The target was a phosphoribosyltransferase domain-containing protein from an unclassified member of the Spirochaetota, and the sequence used may represent only one domain. The site comprised a helix near the N-terminus and a neighbouring stretch of loop near the C-terminus. The binder was a 113-residue nanobody, and both chains were numbered sequentially rather than by an antibody scheme. All structures and binding effects were computed estimates that only experiments could confirm.

Target sequence: MNNLNISYEMYVELCHELLGRVGSARNEYKAILCPLRGGFFLSYFMSVHLDLPISYIEISSYAGKEQRRFQIGIRPELVDGKFLLCDDIFDSGNTIRQIHSMYPHVQFDTICLVSKIKDAGVTYGFLAEKDQWVDFWWEVM

Starting nanobody: DVQLVESGGGLVQPGGSLRLSCAASESIVRSYAMAWYRQGPGEQRELVAVIFLRGGTFYADSVKGRFTISRDNAKNMVYLLMSNLRPEDTAVYYCNRQAAGPWGQGTQVTVSS

Structure prediction before any mutation:
Amino acid sequence: MNNLNISYEMYVELCHELLGRVGSARNEYKAILCPLRGGFFLSYFMSVHLDLPISYIEISSYAGKEQRRFQIGIRPELVDGKFLLCDDIFDSGNTIRQIHSMYPHVQFDTICLVSKIKDAGVTYGFLAEKDQWVDFWWEVM
Amino acid sequence: DVQLVESGGGLVQPGGSLRLSCAASESIVRSYAMAWYRQGPGEQRELVAVIFLRGGTFYADSVKGRFTISRDNAKNMVYLLMSNLRPEDTAVYYCNRQAAGPWGQGTQVTVSS
């Protein structure tokens, strides 16, 4: 499997597809939840187009020989309600599950630009192959 | 009730051209990005081309410059124009909304001299 390069033009198309999928639910959301850094570009697009504020969470995982680990930096105080969770890539879903466990009283609709899992319970713009490396335009500028 | 009917496949010589057609329901064609996939003998299904609702396109590197995806929303049709065909383009071709099942029967394209 080779690299999948998501150009700026493809990114814009994916953002509009996702906007069309969730735009009718705009009034259900209190805000966007943006996992940094990967969620930034989709979150910004959706914030502008849906007129929603962004709450940021710094959460990262380490890929090693052993179990995935999470490092939590800045985390927002989310009380209740429904948020639109925006990320760049959905791979295993472990980061999403970690976020859900941190905010058990909050509801999330989750969207991502690219998924590597077909039946993920998230809305995605593009399905990549499991072995594909995904490079976004902002990562290779 | 998903209705996806691929057609237009056949036997063609290397360097030849074919136009594949996909008839789909109005709800699918007008609401989703549409794509063509192919599956060669003993291979996994691979993405060939995508056409987005706003008209942008994406092509796999192996077909870029040779294949053209288009859609006709008035007829609920998606097309794949294949030019300069090569033996490695031999496959069953499927259309669908991007990355979703279920799949139609597909249409066989065979490129052989």

Initially, the binder's CDR2 lay along the target helix, with its Phe52 against target Met10, Glu13, Leu14 and Glu17, while CDR3 met the loop at target Phe126 and Leu127. Each variant was built on, and compared with, the best design so far, here called the working design.

The first variant combined R54S and F58W in CDR2, where Arg54 had rested against target His16 and Phe58 against target Met10. The predictions suggested that these edits may render the binder less potent. No reliable binding arrangement emerged. Serine may have been too short to reach the helix, or tryptophan too bulky for its place.

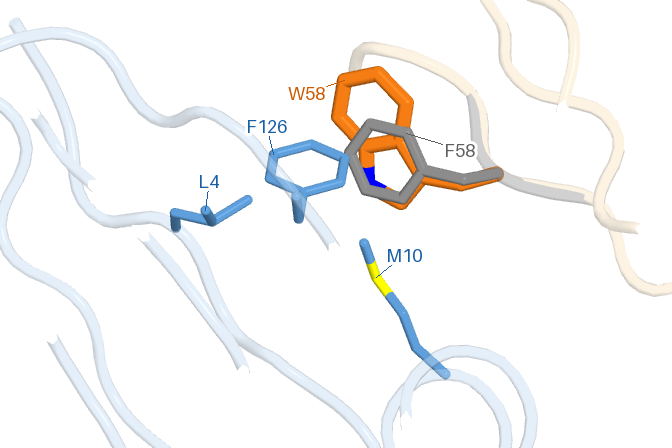
F58W laid onto the earlier pose near target Leu4, Met10 and Phe126, with the old side chain gray, the new one orange and target residues blue. Each close-up shows one of several predicted models, with close polar atoms joined by dashes; the text follows the consensus of the predictions, so the two can differ.

The next variant paired S31K in CDR1 with L53S in CDR2. Ser31 had no stable partner, whereas Leu53 lay against target Glu17 and hydrogen-bonded to it through the backbone. With these edits, the binder was expected to bind about equally well. Lys31 only grazed Glu17, and Ser53 kept the backbone bond while exchanging leucine's packing for a further hydrogen bond, perhaps an even trade.

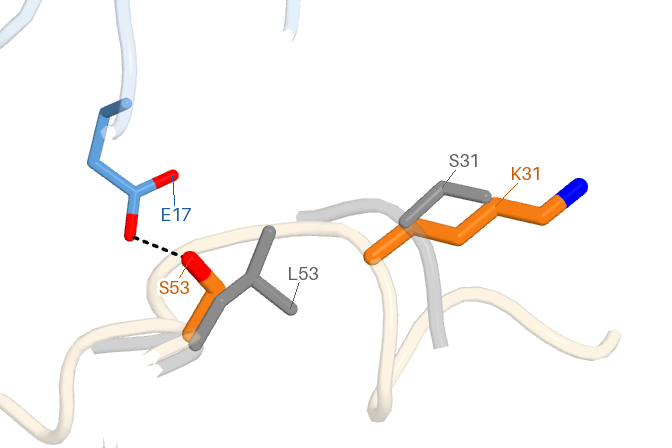
L53S and S31K beside target Glu17.

L53T changed the same leucine beside target Glu17 on its own. Carrying it, the binder formed a stronger predicted interaction, and the variant became the working design. Thr53 kept the backbone bond and both packed against and hydrogen-bonded to Glu17, probably because threonine offers a methyl group as well as a hydroxyl. This apparently outweighed the loss of a bond from binder Gln98 to the backbone of target Leu127.

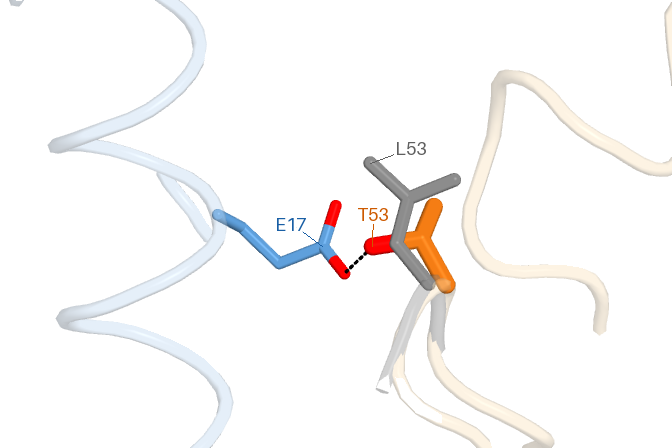
L53T beside target Glu17.

Q98D altered CDR3, where Gln98 now bonded to the backbone of target Gly125 and leaned on target Phe126. When it was introduced, modelled binding weakened, and it was set aside. Asp98 instead formed a salt bridge with target Lys118 and a hydrogen bond with target Tyr124. In this setting, those contacts seemingly did not repay the ones given up.

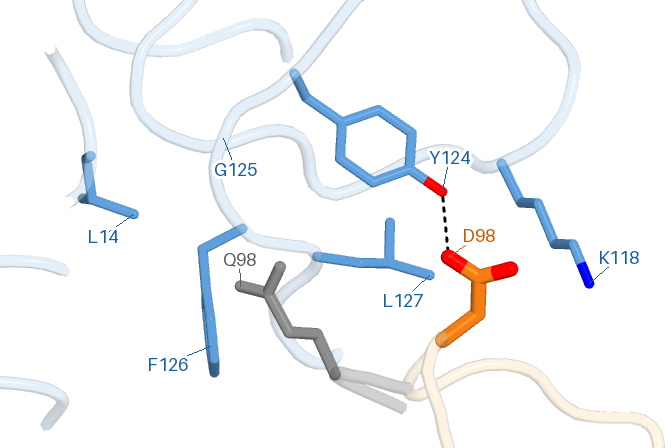
Q98D among target Leu14, Lys118 and Tyr124 to Leu127.

F52L, T53I and G56D were made together in CDR2. Phe52 had covered target Met10, Glu13, Leu14 and Glu17, Thr53 had held Glu17, and Gly56 had just brushed Glu13. Predicted affinity was severely compromised, and the binder could not be placed with confidence. Losing the aromatic ring, losing the hydroxyl and bringing a negative charge near Glu13 could each have contributed.

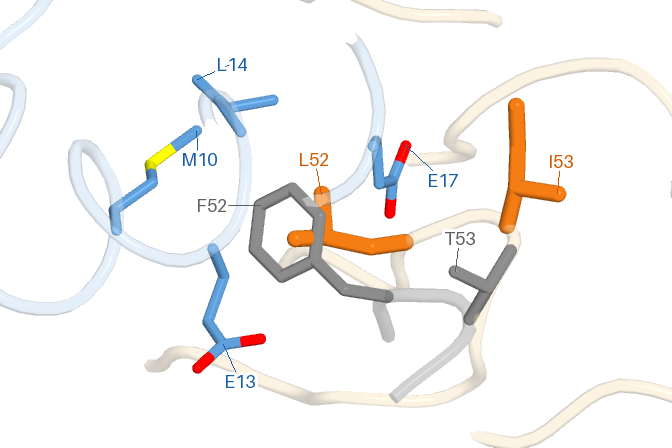
F52L and T53I near target Met10, Glu13, Leu14 and Glu17.

Another variant combined F52N, T53H and Q98V, replacing the binder's ring on the helix, its threonine at target Glu17 and its glutamine at target Gly125 and Phe126. The computed change in binding was a large decrease, with no dependable complex. Asparagine was probably a poor cover for the nonpolar Met10 and Leu14 of the target, although the three edits could not be separated.

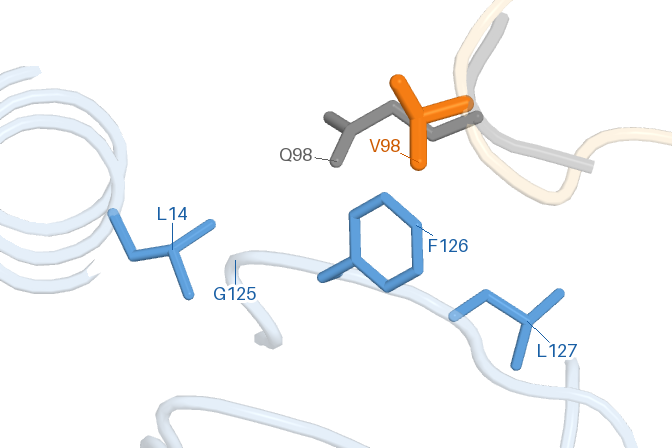
Q98V laid onto the earlier pose near target Leu14, Gly125, Phe126 and Leu127.

G56K, Q98D and A99M spanned CDR2 and CDR3. Gly56 had scarcely reached target Glu13, Gln98 had engaged target Gly125 and Phe126, and Ala99 had skimmed target Leu127 and Glu129. Together they were predicted to make the binder more potent, and all three were carried forward. Lys56 lay against Glu13, a plausible place for a positive side chain, and Met99 took over the contact with Phe126. Asp98 now formed a salt bridge with target Arg21, despite the like charge of target Glu17 nearby. Since Q98D alone had fared worse, its effect probably depended on its neighbours, or was outweighed by theirs.

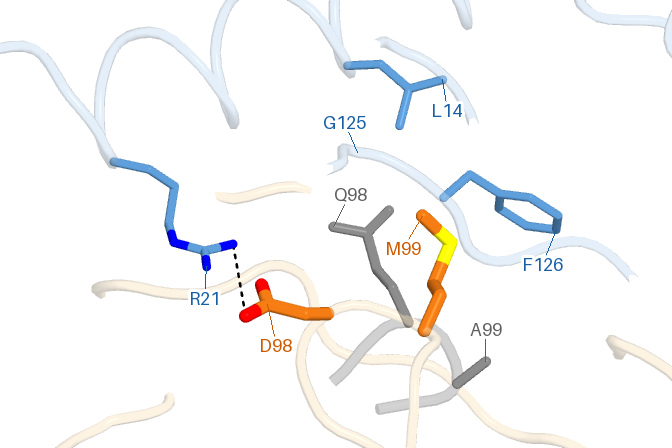
Q98D and A99M near target Leu14, Arg21, Gly125 and Phe126, with the old binder laid onto the new pose.

T53L, K56G and D98Q restored three starting residues, replacing those that had engaged target Glu17, Glu13 and Arg21, respectively. With these reversions, the binder was expected to bind far worse. The pose shifted. Gln98 returned to target Gly125 and Phe126, binder Met99 moved from Phe126 to Leu127, and binder Arg54 lost a salt bridge with Glu13. Methionine at position 99 thus seemed insufficient to explain the preceding gain by itself.

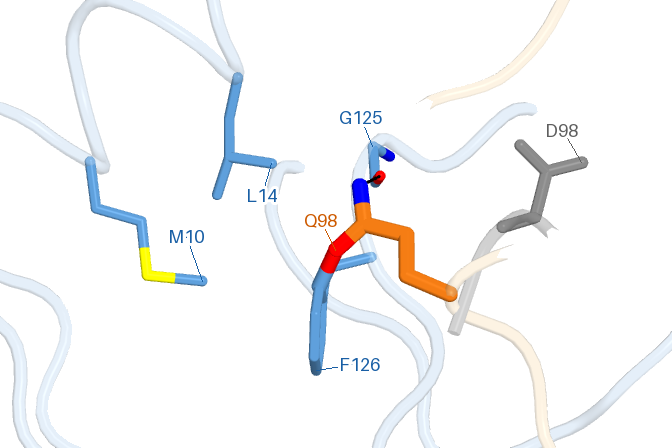
D98Q near target Met10, Leu14, Gly125 and Phe126, with the old binder laid onto the new pose.

F58S in CDR2 was then combined with A100S and G101E in CDR3. Phe58 had lain against target Glu9 and Met10, Ala100 against target Tyr124 and Leu127, and Gly101 at the fringe of target Lys118. Carrying these edits, the binder formed a much weaker modelled interaction. Ser58 had no lasting partner, Ser100 made only glancing contacts, and Glu101 formed no salt bridge with Lys118. Nonpolar packing had apparently been surrendered at both the helix and the loop for little return.

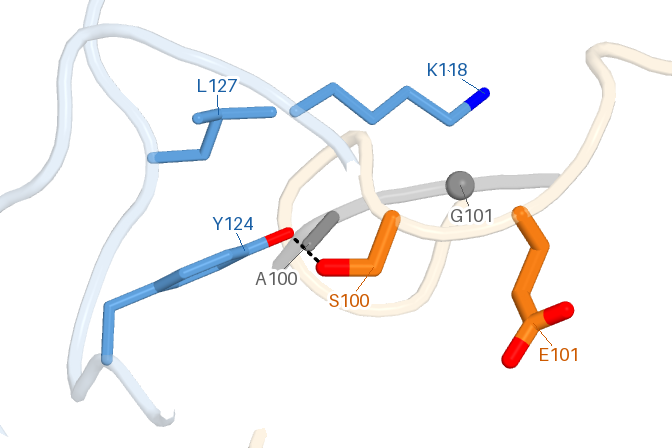
A100S and G101E near target Lys118, Tyr124 and Leu127.

A33P and M99A replaced a CDR1 alanine that touched target Glu17 and bonded to it through the backbone, and the methionine on target Phe126. When they were introduced, predicted binding was essentially unchanged, so the working design stood. Pro33 still touched Glu17 but, lacking an amide hydrogen, lost the bond. Ala99 made a backbone-to-backbone bond with target Leu127 and met target Ala128 and Glu129, while binder Asp98 left target Arg21 for Leu127. Gains and losses may have cancelled.

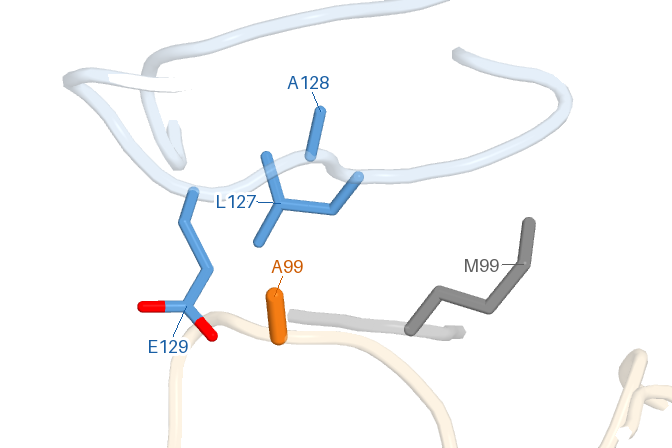
M99A near target Leu127, Ala128 and Glu129, with the old binder laid onto the new pose.

Y32W, A33D and F52A all faced the helix. Tyr32 had grazed target Glu17, Ala33 had bonded to it, and Phe52 had spanned the surface from target Met10 to Glu17. Computed affinity fell sharply, and no credible binding mode was found. Alanine probably left a gap where the ring had been, and Asp33 may have been repelled by Glu17.

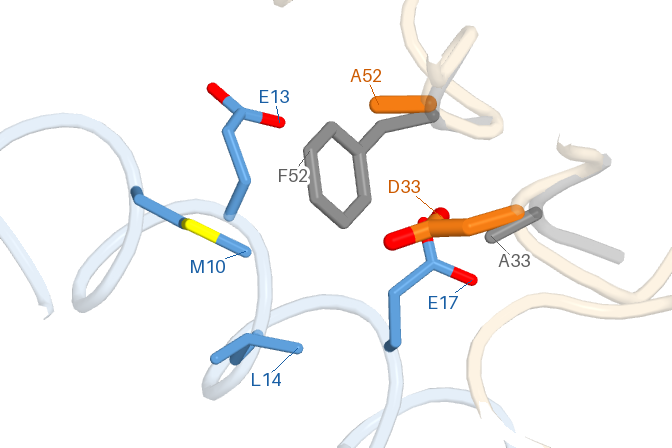
F52A and A33D laid onto the earlier pose near target Met10, Glu13, Leu14 and Glu17.

M99A was also tried with T57A, replacing the methionine on target Phe126 and a CDR2 threonine without a stable partner. The predicted change in binding was an increase, and this became the working design. Ala99 again bonded to the backbone of target Leu127, while Ala57 remained out of contact. Binder Tyr32 met target Arg21, and binder Asp98 exchanged its salt bridge with Arg21 for a hydrogen bond to target Tyr124, although binder Arg97 approached the like-charged Arg21. Retaining Ala33 may have let the new loop contacts count, but an indirect effect of T57A could not be excluded.

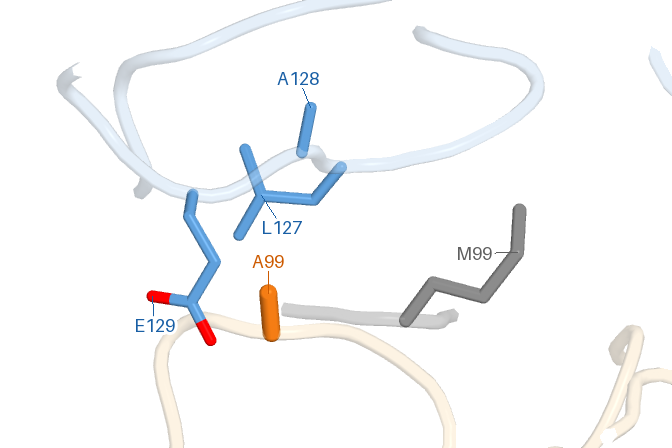
M99A beside target Leu127, Ala128 and Glu129, with the old binder laid onto the new pose.

F52N and D98S replaced the ring on the target helix and the aspartate contacting target Tyr124 and Leu127. The calculations indicated that they may render the binder far less potent, and left its position uncertain. Every variant lacking Phe52 had so far behaved this way, which pointed to the ring as an anchor, although it was never changed alone.

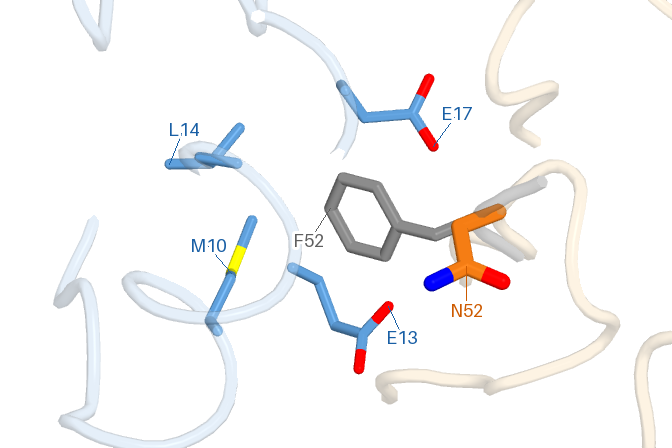
F52N laid onto the earlier pose near target Met10, Glu13, Leu14 and Glu17.

R54D was paired with G101V. Arg54 had formed a salt bridge with target Glu13 and a hydrogen bond with target His16, and the Gly101 backbone had bonded to target Lys118. With both edits, the binder was expected to bind much worse. Asp54 set a negative charge beside Glu13, Val101 lost steady contact, and binder Thr53 lost its hydrogen bonds to target Glu17. Repulsion may have loosened CDR2 from the acidic helix, with the lost loop bond adding to the cost.

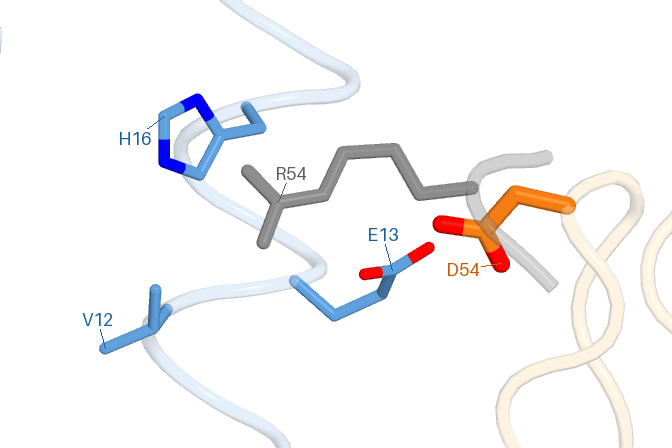
R54D near target Val12, Glu13 and His16.

D98E and A99P changed adjacent CDR3 residues. Asp98 had contacted target Tyr124 and Leu127, and Ala99 had bonded to Leu127 and touched target Ala128 and Glu129. Carrying the pair, the binder formed a stronger predicted interaction, and both edits were kept. Glu98 only brushed target Phe126, but Pro99 settled against target Tyr124, Gly125 and Phe126, and binder Arg97 no longer sat near Arg21. Proline's compact, rigid ring probably suited this aromatic stretch, and relief of repulsion may have helped, though neither edit was isolated.

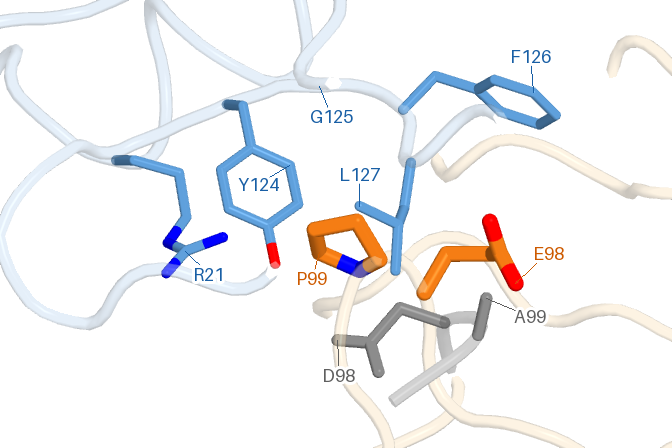
A99P and D98E near target Arg21 and Tyr124 to Leu127, with the old binder laid onto the new pose.

F52K, K56N and P99F replaced the ring on the helix, the lysine at target Glu13 and the proline on target Tyr124 to Phe126. When they were introduced, modelled binding was greatly weakened and no trustworthy pose remained. The loss of Phe52 again offered a likely cause, so little could be inferred about the other edits.

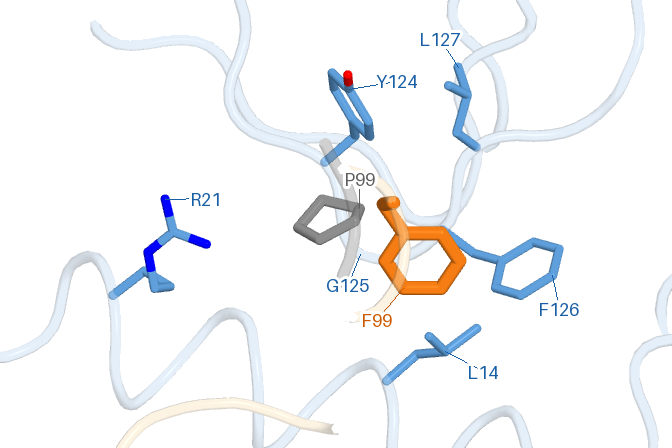
P99F laid onto the earlier pose near target Leu14, Arg21 and Tyr124 to Leu127.

The best design overall therefore carried L53T, G56K, T57A, Q98E and A99P relative to the start. It was predicted to bind far better than the starting nanobody, with a confidently modelled interface.

Final nanobody: DVQLVESGGGLVQPGGSLRLSCAASESIVRSYAMAWYRQGPGEQRELVAVIFTRGKAFYADSVKGRFTISRDNAKNMVYLLMSNLRPEDTAVYYCNREPAGPWGQGTQVTVSS

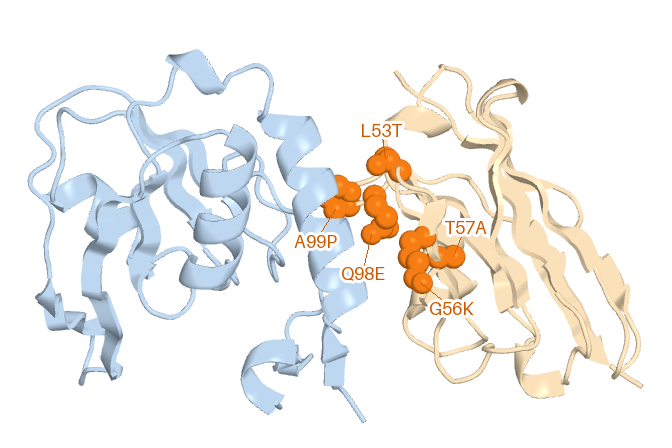
The whole final complex, with the target pale blue, the binder pale orange and side chains differing from the start as orange spheres.

On the helix, the predictions favored phenylalanine at binder position 52, covering target Met10 and Leu14, flanked by Phe58 against target Glu9 and Met10. They favored meeting the helix's acidic residues with hydrogen-bond donors and positive charge: binder Thr53 and the Ala33 backbone at Glu17, and binder Arg54 and Lys56 at Glu13. On the loop they favored compact nonpolar side chains, with binder Pro99 and Ala100 against target Tyr124 to Phe126, and framework Leu47 also on Phe126. Position 98 depended on context, and a salt bridge there did not guarantee a gain. The changes to avoid, inferred from variants with several edits, were replacing Phe52, Arg54 or Phe58 and placing acidic side chains opposite target Glu13 or Glu17.